# Designing a minibinder for a DUF2087 domain

The target is a bacterial DUF2087 domain-containing protein.

Target sequence: MDDALKPYLDAESRITRWPTRKMKQDRAPLLAYLAAKFALGTFYNEKQVNELLKQWHTFEDWALLRRELIEQGYLQRNANGQAYWRTPGEKAYQDKEF

Starting binder: MSFADKFKNSGDLKIEGVGESEDAAMARATLRGFIFVVVKKAKKPVIEIYVKPKGEEEYFPFVIPKEKFEKMSFEDILEVLKKKAKKVLELLQ

Backbone model:
């Protein structure tokens, strides 16, 4: 766990507040932590995204978190907002075919 | 042909979903006991192909050149997916 996150987590590992402008450097680690809660390669609708975010934070602002995840590139969304996804991360490739 | 147009149900291959954004596209499909996730990122020169046998925890990652992918028909893509599934079975032995 990134030490920068510890002040933001409760005993149930939920994010308890959004870092202020003075602490904006903590936002990227926090968003990465939340993004990791999404299954790679899986499509979610907006309701499912909101429900997952509600599980992992306490301040009832899933709209803020969802917007930030999209804007900062942690999640992708189609144009009509019907599907959200987190792409699998890059790992060592098994068989390169260039 | 768009990214989505490259993915069609055929025989045992089922397209579970396709998403496209300005920055990326993803398709999820299943064939027999395998899950496939195919990813196109706007700023990368490769197509990523992730393969997981059902029941396994992790995807096996592969790449192909984006330029090659863009010239492929659906049938070409299906053959690539089958080849990667076979490779994954070999790696698991």
């Amino acid at each position: 766990m990134d030490d920068a996150l510890k002040p933001y987590l409760d005993a149930e590992s939920r994010i308890t507040r959004w870092p202020t402008r003075k602490m904006k450097q903590d936002r990227a680690p926090l968003l990465a932590y939340l993004a990791a809660k999404f299954a790679l390669g899986t499509f979610y609708n907006e309701k499912q995204v909101n429900e997952l975010l509600k599980q992992w934070h306490t301040f009832e602002d899933w709209a803020l978190l969802r917007r930030e995840l999209i804007e900062q590139g942690y999640l992708q969304r189609n144009a009509n907002g019907q599907a959200y996804w987190r792409t699998p991360g890059e790992k060592a490739y098994q068989d390169k075919e260039f | 042909m768009s990214f989505a147009d490259k993915f069609k149900n055929s025989g045992d291959l089922k397209i579970e979903g396709v998403g496209e954004s300005e920055d990326a596209a993803m398709a999820r499909a299943t064939l027999r006991g395998f899950i496939f996730v195919v990813v196109k990122k706007a700023k990368k020169p490769v197509i990523e192909i992730y393969v997981k046998p059902k029941g396994e925890e992790e995807y096996f990652p592969f790449v192909i050149p984006k330029e090659k992918f863009e010239k492929m028909s659906f049938e070409d893509i299906l053959e690539v997916l089958k080849k990667k599934a076979k490779k994954v079975l070999e790696l698991l032995q």

All structures and binding changes described here are computational predictions, not experimental observations.

## Strands 1, 2 and 5 of the binder

The first mutant is V18F/M26Y. Binder V18, on strand 1, grazes target F43, while M26, on strand 2, packs against target G41, F43 and W85. The predicted outcome is a loss of binding, so the starting design remains the incumbent. No reliable pose emerges. Two aromatic rings may crowd this patch, but neither mutation can be blamed individually.

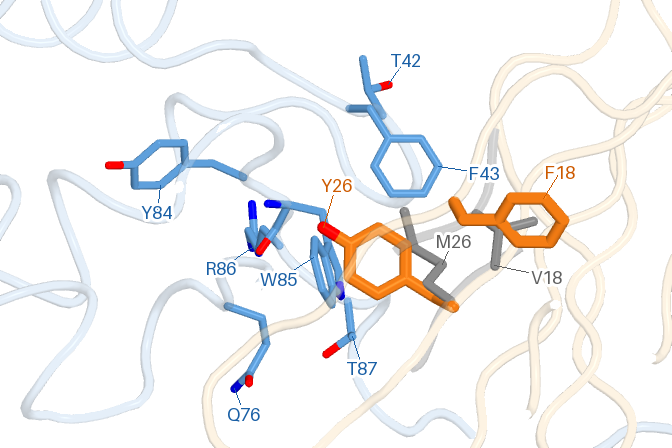
V18F/M26Y overlaid on the earlier pose near target F43 and W85, with old side chains gray, new ones orange and target residues blue. In every panel, a dashed line is a polar contact in that particular model; the text counts only contacts that most of the models share.

G17W replaces a strand 1 glycine that only brushes target F43. When evaluated, the mutation hurts predicted binding. The model cannot place the mutant with confidence, perhaps because this spot needs glycine's small size or backbone freedom.

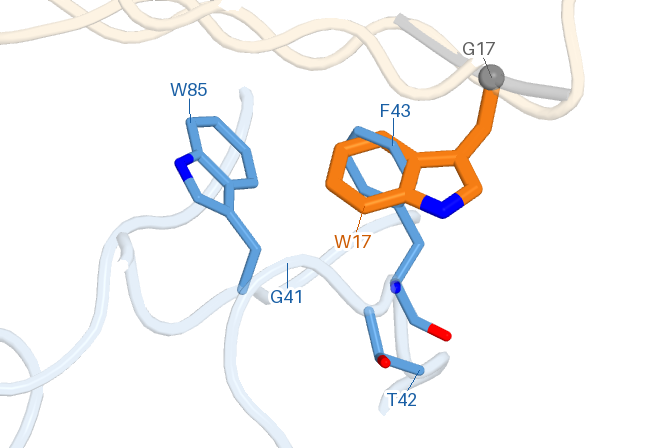
G17W overlaid on the earlier pose, with target G41, T42, F43 and W85.

P65E changes a strand 5 proline that rests on E97 and F98, the target's last residues. Carrying it, the binder is predicted to be about as strong as the incumbent, which stays. The glutamate finds no lasting partner, and binder V63 loses contact with target K96. These contacts with the tail seem to contribute little.

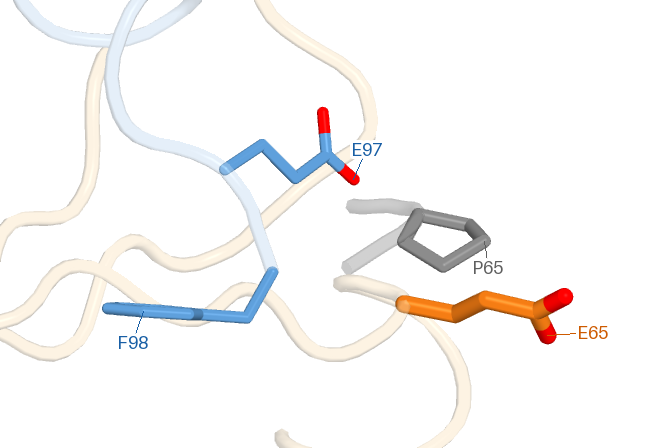
P65E beside target E97 and F98.

E20P alters a strand 1 glutamate in light contact with target R77, N78, A79 and W85. Against the incumbent, the prediction is worse, and the pose is uncertain. Proline restricts the backbone and lacks an amide hydrogen, so it may distort the strand just before binder S21, which hydrogen-bonds to target Q76.

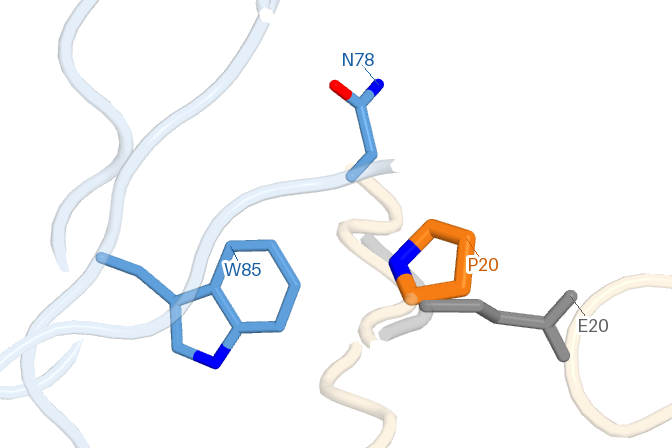
E20P overlaid on the earlier pose, with target N78 and W85.

M26N changes only the methionine lying against target G41, F43 and W85. The computed result is weaker engagement, without a dependable pose. A short, polar asparagine probably cannot replace a flexible, nonpolar chain that molds itself to aromatic rings.

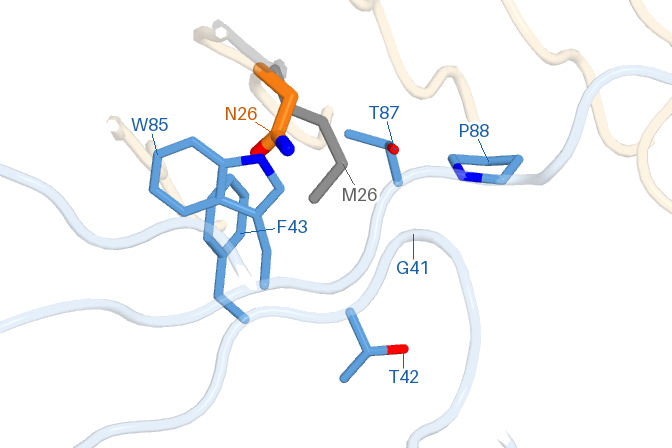
M26N overlaid on the earlier pose, near target G41, F43 and W85.

F62Q replaces a strand 5 phenylalanine that packs against target D95. On evaluation it helps predicted binding, and this mutant becomes the incumbent. Yet Q62 makes no consistent target contact, and binder V63 leaves target K96. The contacts do not explain the gain, although a polar side chain may be more comfortable beside this charged tail.

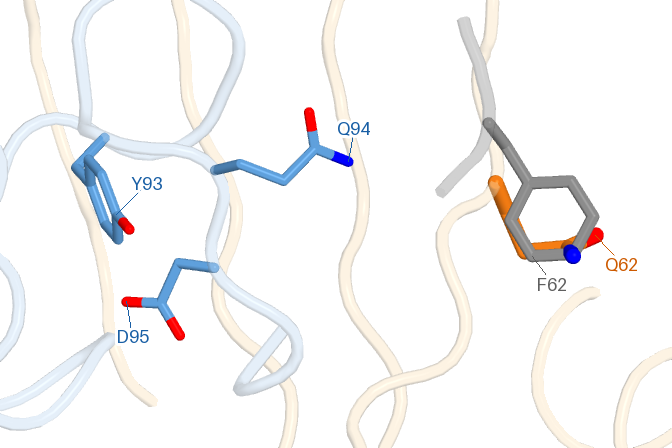
F62Q near target Y93, Q94 and D95.

## The sheet facing target P88

V39D changes a strand 3 valine that, in the incumbent, sits against target P88. With it, the binder is predicted to be far weaker, and no convincing pose is found. Covering a carboxylate with a proline ring would cost it water without offering a compensating charge. Aspartate is also a poor strand former.

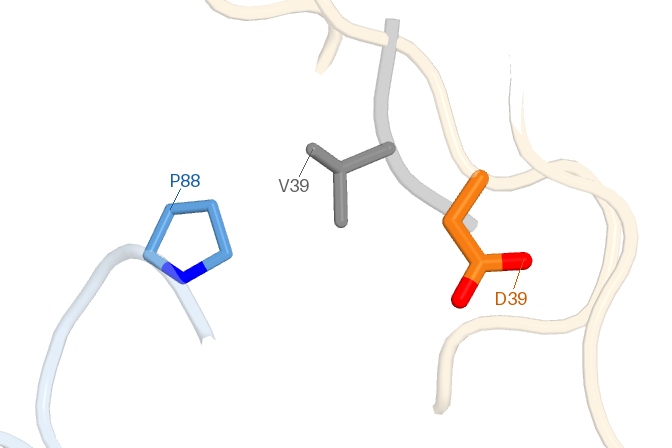
V39D overlaid on the earlier pose, beside target P88.

Y50S shortens a strand 4 tyrosine that just reaches target P88 and G89. The prediction puts it level with the incumbent, and it is not kept. The serine has no stable target contact, while binder M26 adds one with target T42. The ring appears dispensable at this stage.

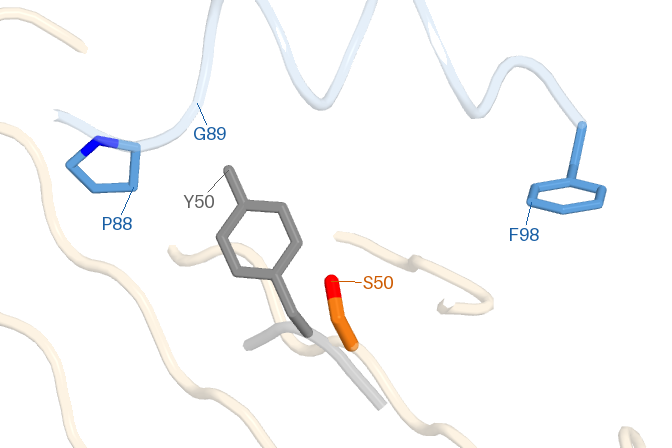
Y50S with target P88, G89 and F98.

M26H/Y50L changes both the methionine on target G41, F43 and W85 and the tyrosine skimming target P88 and G89. The predicted outcome is a large loss, with no trustworthy pose. Since position 50 tolerates serine and position 26 does not tolerate asparagine, histidine is the likelier cause, though the pair does not isolate it.

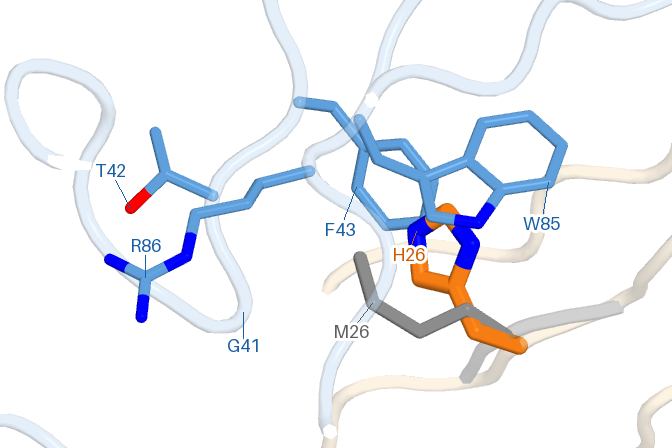
M26H overlaid on the earlier pose, near target G41, F43 and W85.

V39Y returns to the valine on target P88. Evaluation shows improved predicted binding, and the mutation joins F62Q in the incumbent. The tyrosine keeps the P88 contact and hydrogen-bonds to the backbone of target G41, while binder M26 picks up target T42. Tyrosine plausibly suits the site because its ring covers the proline, as valine can and aspartate cannot, while its hydroxyl reaches a polar partner.

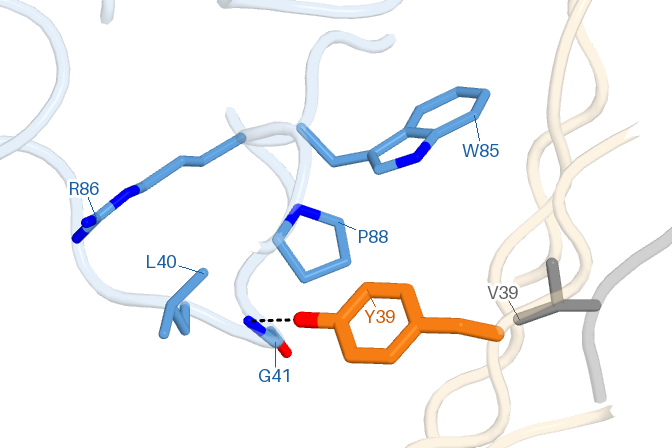
V39Y among target L40, G41, W85 and P88.

K41Q/P61V alters two strands. Binder K41, on strand 3, packs against target P88 and hydrogen-bonds to its backbone, and binder P61, on strand 5, touches target F98. Carrying both mutations, the binder is predicted to be stronger, and both are kept.

Q41 retains only the packing on P88. V61 lies against target D95 and E97 and forms a backbone-to-backbone hydrogen bond with target K96. Binder Y39 gains a hydrogen bond to target Y93, binder Y59 packs on that same ring, and binder E58 pairs with target K96, while the salt bridge from binder K44 to target E90 disappears. Replacing proline frees a backbone amide and may help the strand pair with the tail, but the credit cannot be divided between the mutations.

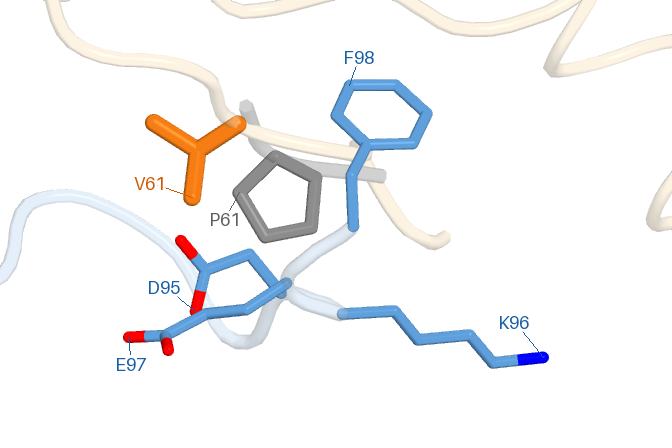
P61V alongside target D95, K96, E97 and F98.

Y39W replaces the tyrosine that now packs on target P88 and Y93 and hydrogen-bonds to target Y93 and the G41 backbone. Compared with the incumbent, it is predicted to bind worse. Tryptophan contacts target G41, W85, P88 and A92 but makes neither hydrogen bond. Extra nonpolar surface apparently does not make up for tyrosine's shape and hydroxyl.

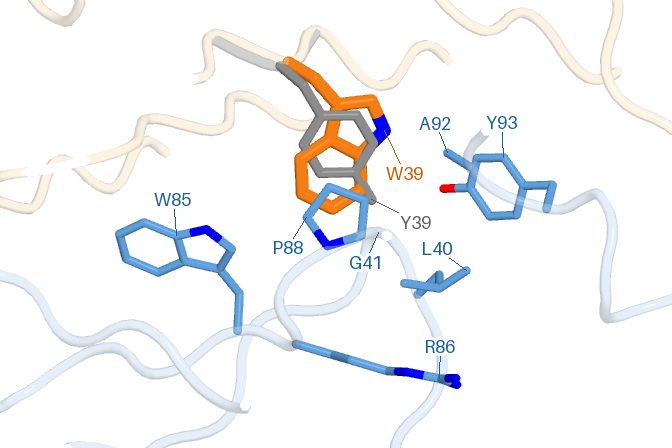
Y39W among target G41, W85, P88, A92 and Y93.

Q41D changes the binder glutamine resting on target P88. The computed outcome is essentially no change, so Q41 stays. The aspartate holds no regular contact, and the pose shifts. Binder Y39 loses its hydrogen bonds and M26 leaves target T42, but binder Y50 packs on target L40 and P88, and binder Y59 hydrogen-bonds to the L40 backbone. These gains and losses may cancel.

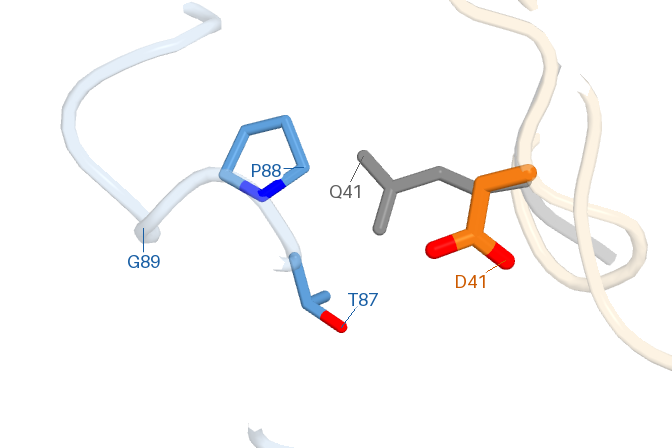
Q41D near target T87, P88 and G89.

## Helix 2 and the strands facing target F43

L91K replaces a leucine on binder helix 2 that touches target F98. When assessed, it neither helps nor hurts predicted binding, and it is set aside. The lysine finds no steady partner. In a shifted pose, binder R28 stops packing on target F43 and binder Y39 parts from target Y93, so these contacts seem expendable.

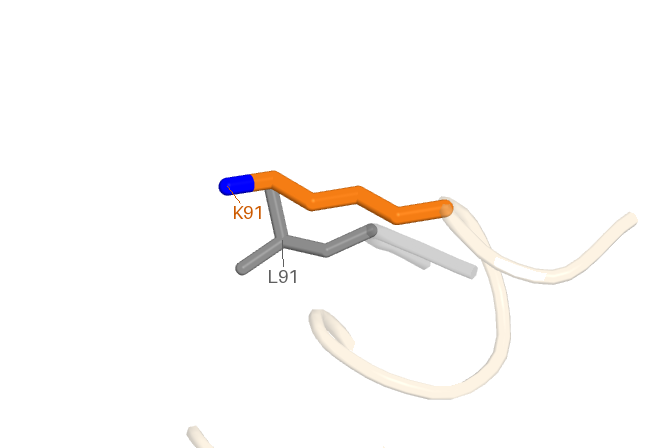
L91K, with the old binder overlaid on the new pose and no target residue close enough to draw.

G17K/Q62Y changes the glycine grazing target F43 and the strand 5 glutamine, which has no settled contact. With this pair, the binder is expected to be much weaker than the incumbent. The pose moves, leaving K17 just touching target G41 and T42 and Y62 against target D95. Binder Y50 gains target P88 and binder K87 forms a salt bridge with D95, while the same R28 and Y39 contacts go as with L91K. Either a side chain at 17 or the return of a ring at 62 could be responsible.

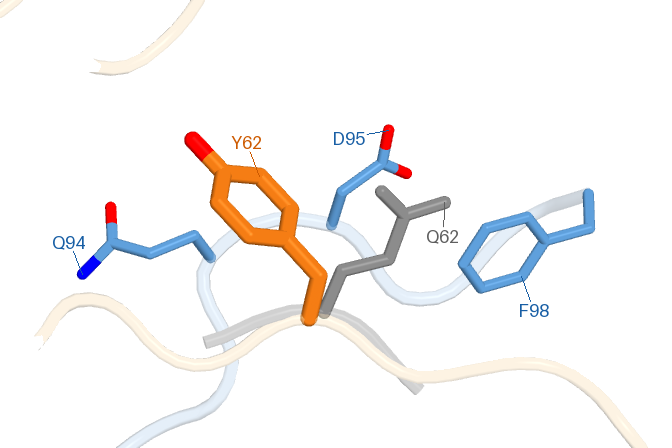
Q62Y with target Q94, D95 and F98, the old binder overlaid on the new pose.

G17L changes only that glycine beside target F43. Relative to the incumbent, the prediction is worse, even though the leucine packs against F43. The contacts do not account for the loss. With tryptophan, lysine and leucine all appearing in poorer mutants, the position probably needs glycine's compactness or flexibility.

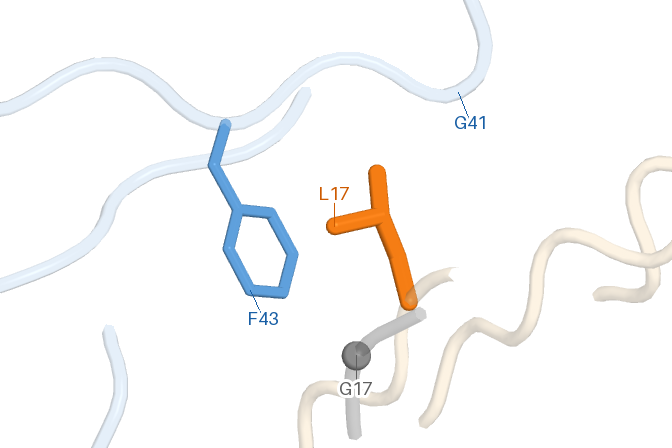
G17L beside target G41 and F43.

M26R replaces the methionine that now spans target G41, T42, F43 and W85. The predicted effect on engagement is a large loss, and the mutant has no credible pose. Arginine has the reach but brings a charge to a largely nonpolar patch. Every replacement tried here is more polar than methionine, which may be their shared problem.

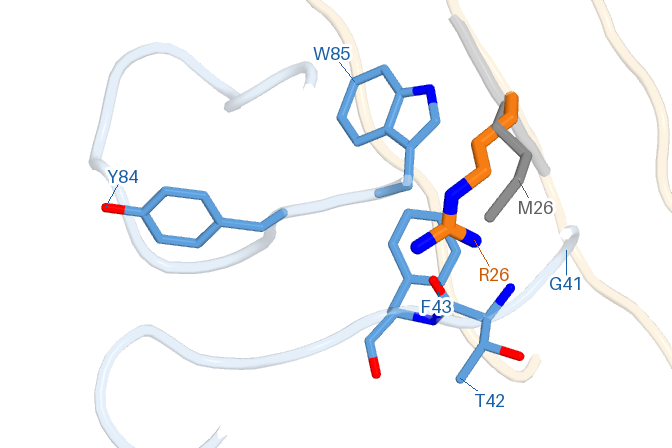
M26R overlaid on the earlier pose, near target G41, T42, F43 and W85.

## Strand 4

E48L replaces a glutamate that has no persistent target contact in the incumbent and lies near the like-charged target E90 in the starting design. On evaluation it improves predicted binding, and it is kept. The leucine packs against target P88, A92 and Y93. Binder K44 regains its salt bridge with E90, and both K44 and binder V46 settle on Y93, which binder Y39 and Y50 release. The likely benefit is that a nonpolar side chain fills this patch while a negative charge near E90 is removed.

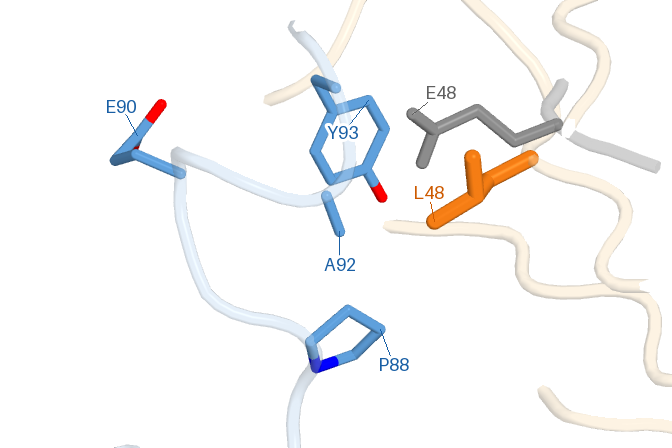
E48L with target P88, E90, A92 and Y93.

## The whole interface

The best design carries V39Y/K41Q/E48L/P61V/F62Q. It is predicted to bind far better than the starting design, and its interface is modelled with confidence.

Final binder: MSFADKFKNSGDLKIEGVGESEDAAMARATLRGFIFVVYKQAKKPVILIYVKPKGEEEYFVQVIPKEKFEKMSFEDILEVLKKKAKKVLELLQ

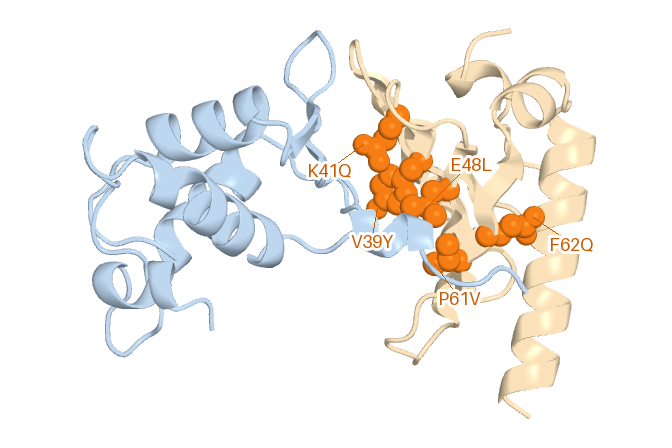
The final complex, with the target pale blue, the binder pale orange and side chains that differ from the start as orange spheres.

The predictions favor a binder sheet that covers two largely nonpolar patches. For target G41, T42, F43 and W85, they favor the flexible methionine at binder position 26. For target P88, A92 and Y93, they favor leucine at 48, along with tyrosine at 39, which covers P88 and hydrogen-bonds to the target G41 backbone.

Polar contacts border these patches in the final model, though their individual worth is not established: binder S21 to target Q76, binder R28 to the target G41 backbone, binder Q41 to target Y93, and binder K44 to target E90. Near the target's tail, glutamine is preferred to phenylalanine at binder position 62, and valine at 61 is supported only together with Q41. Binder positions 41, 50, 65 and 91 each tolerate a substitution.

The predictions argue against polar or charged replacements at binder position 26, aspartate or tryptophan at 39, glutamate at 48, proline at 20, and bulky side chains in place of glycine at 17.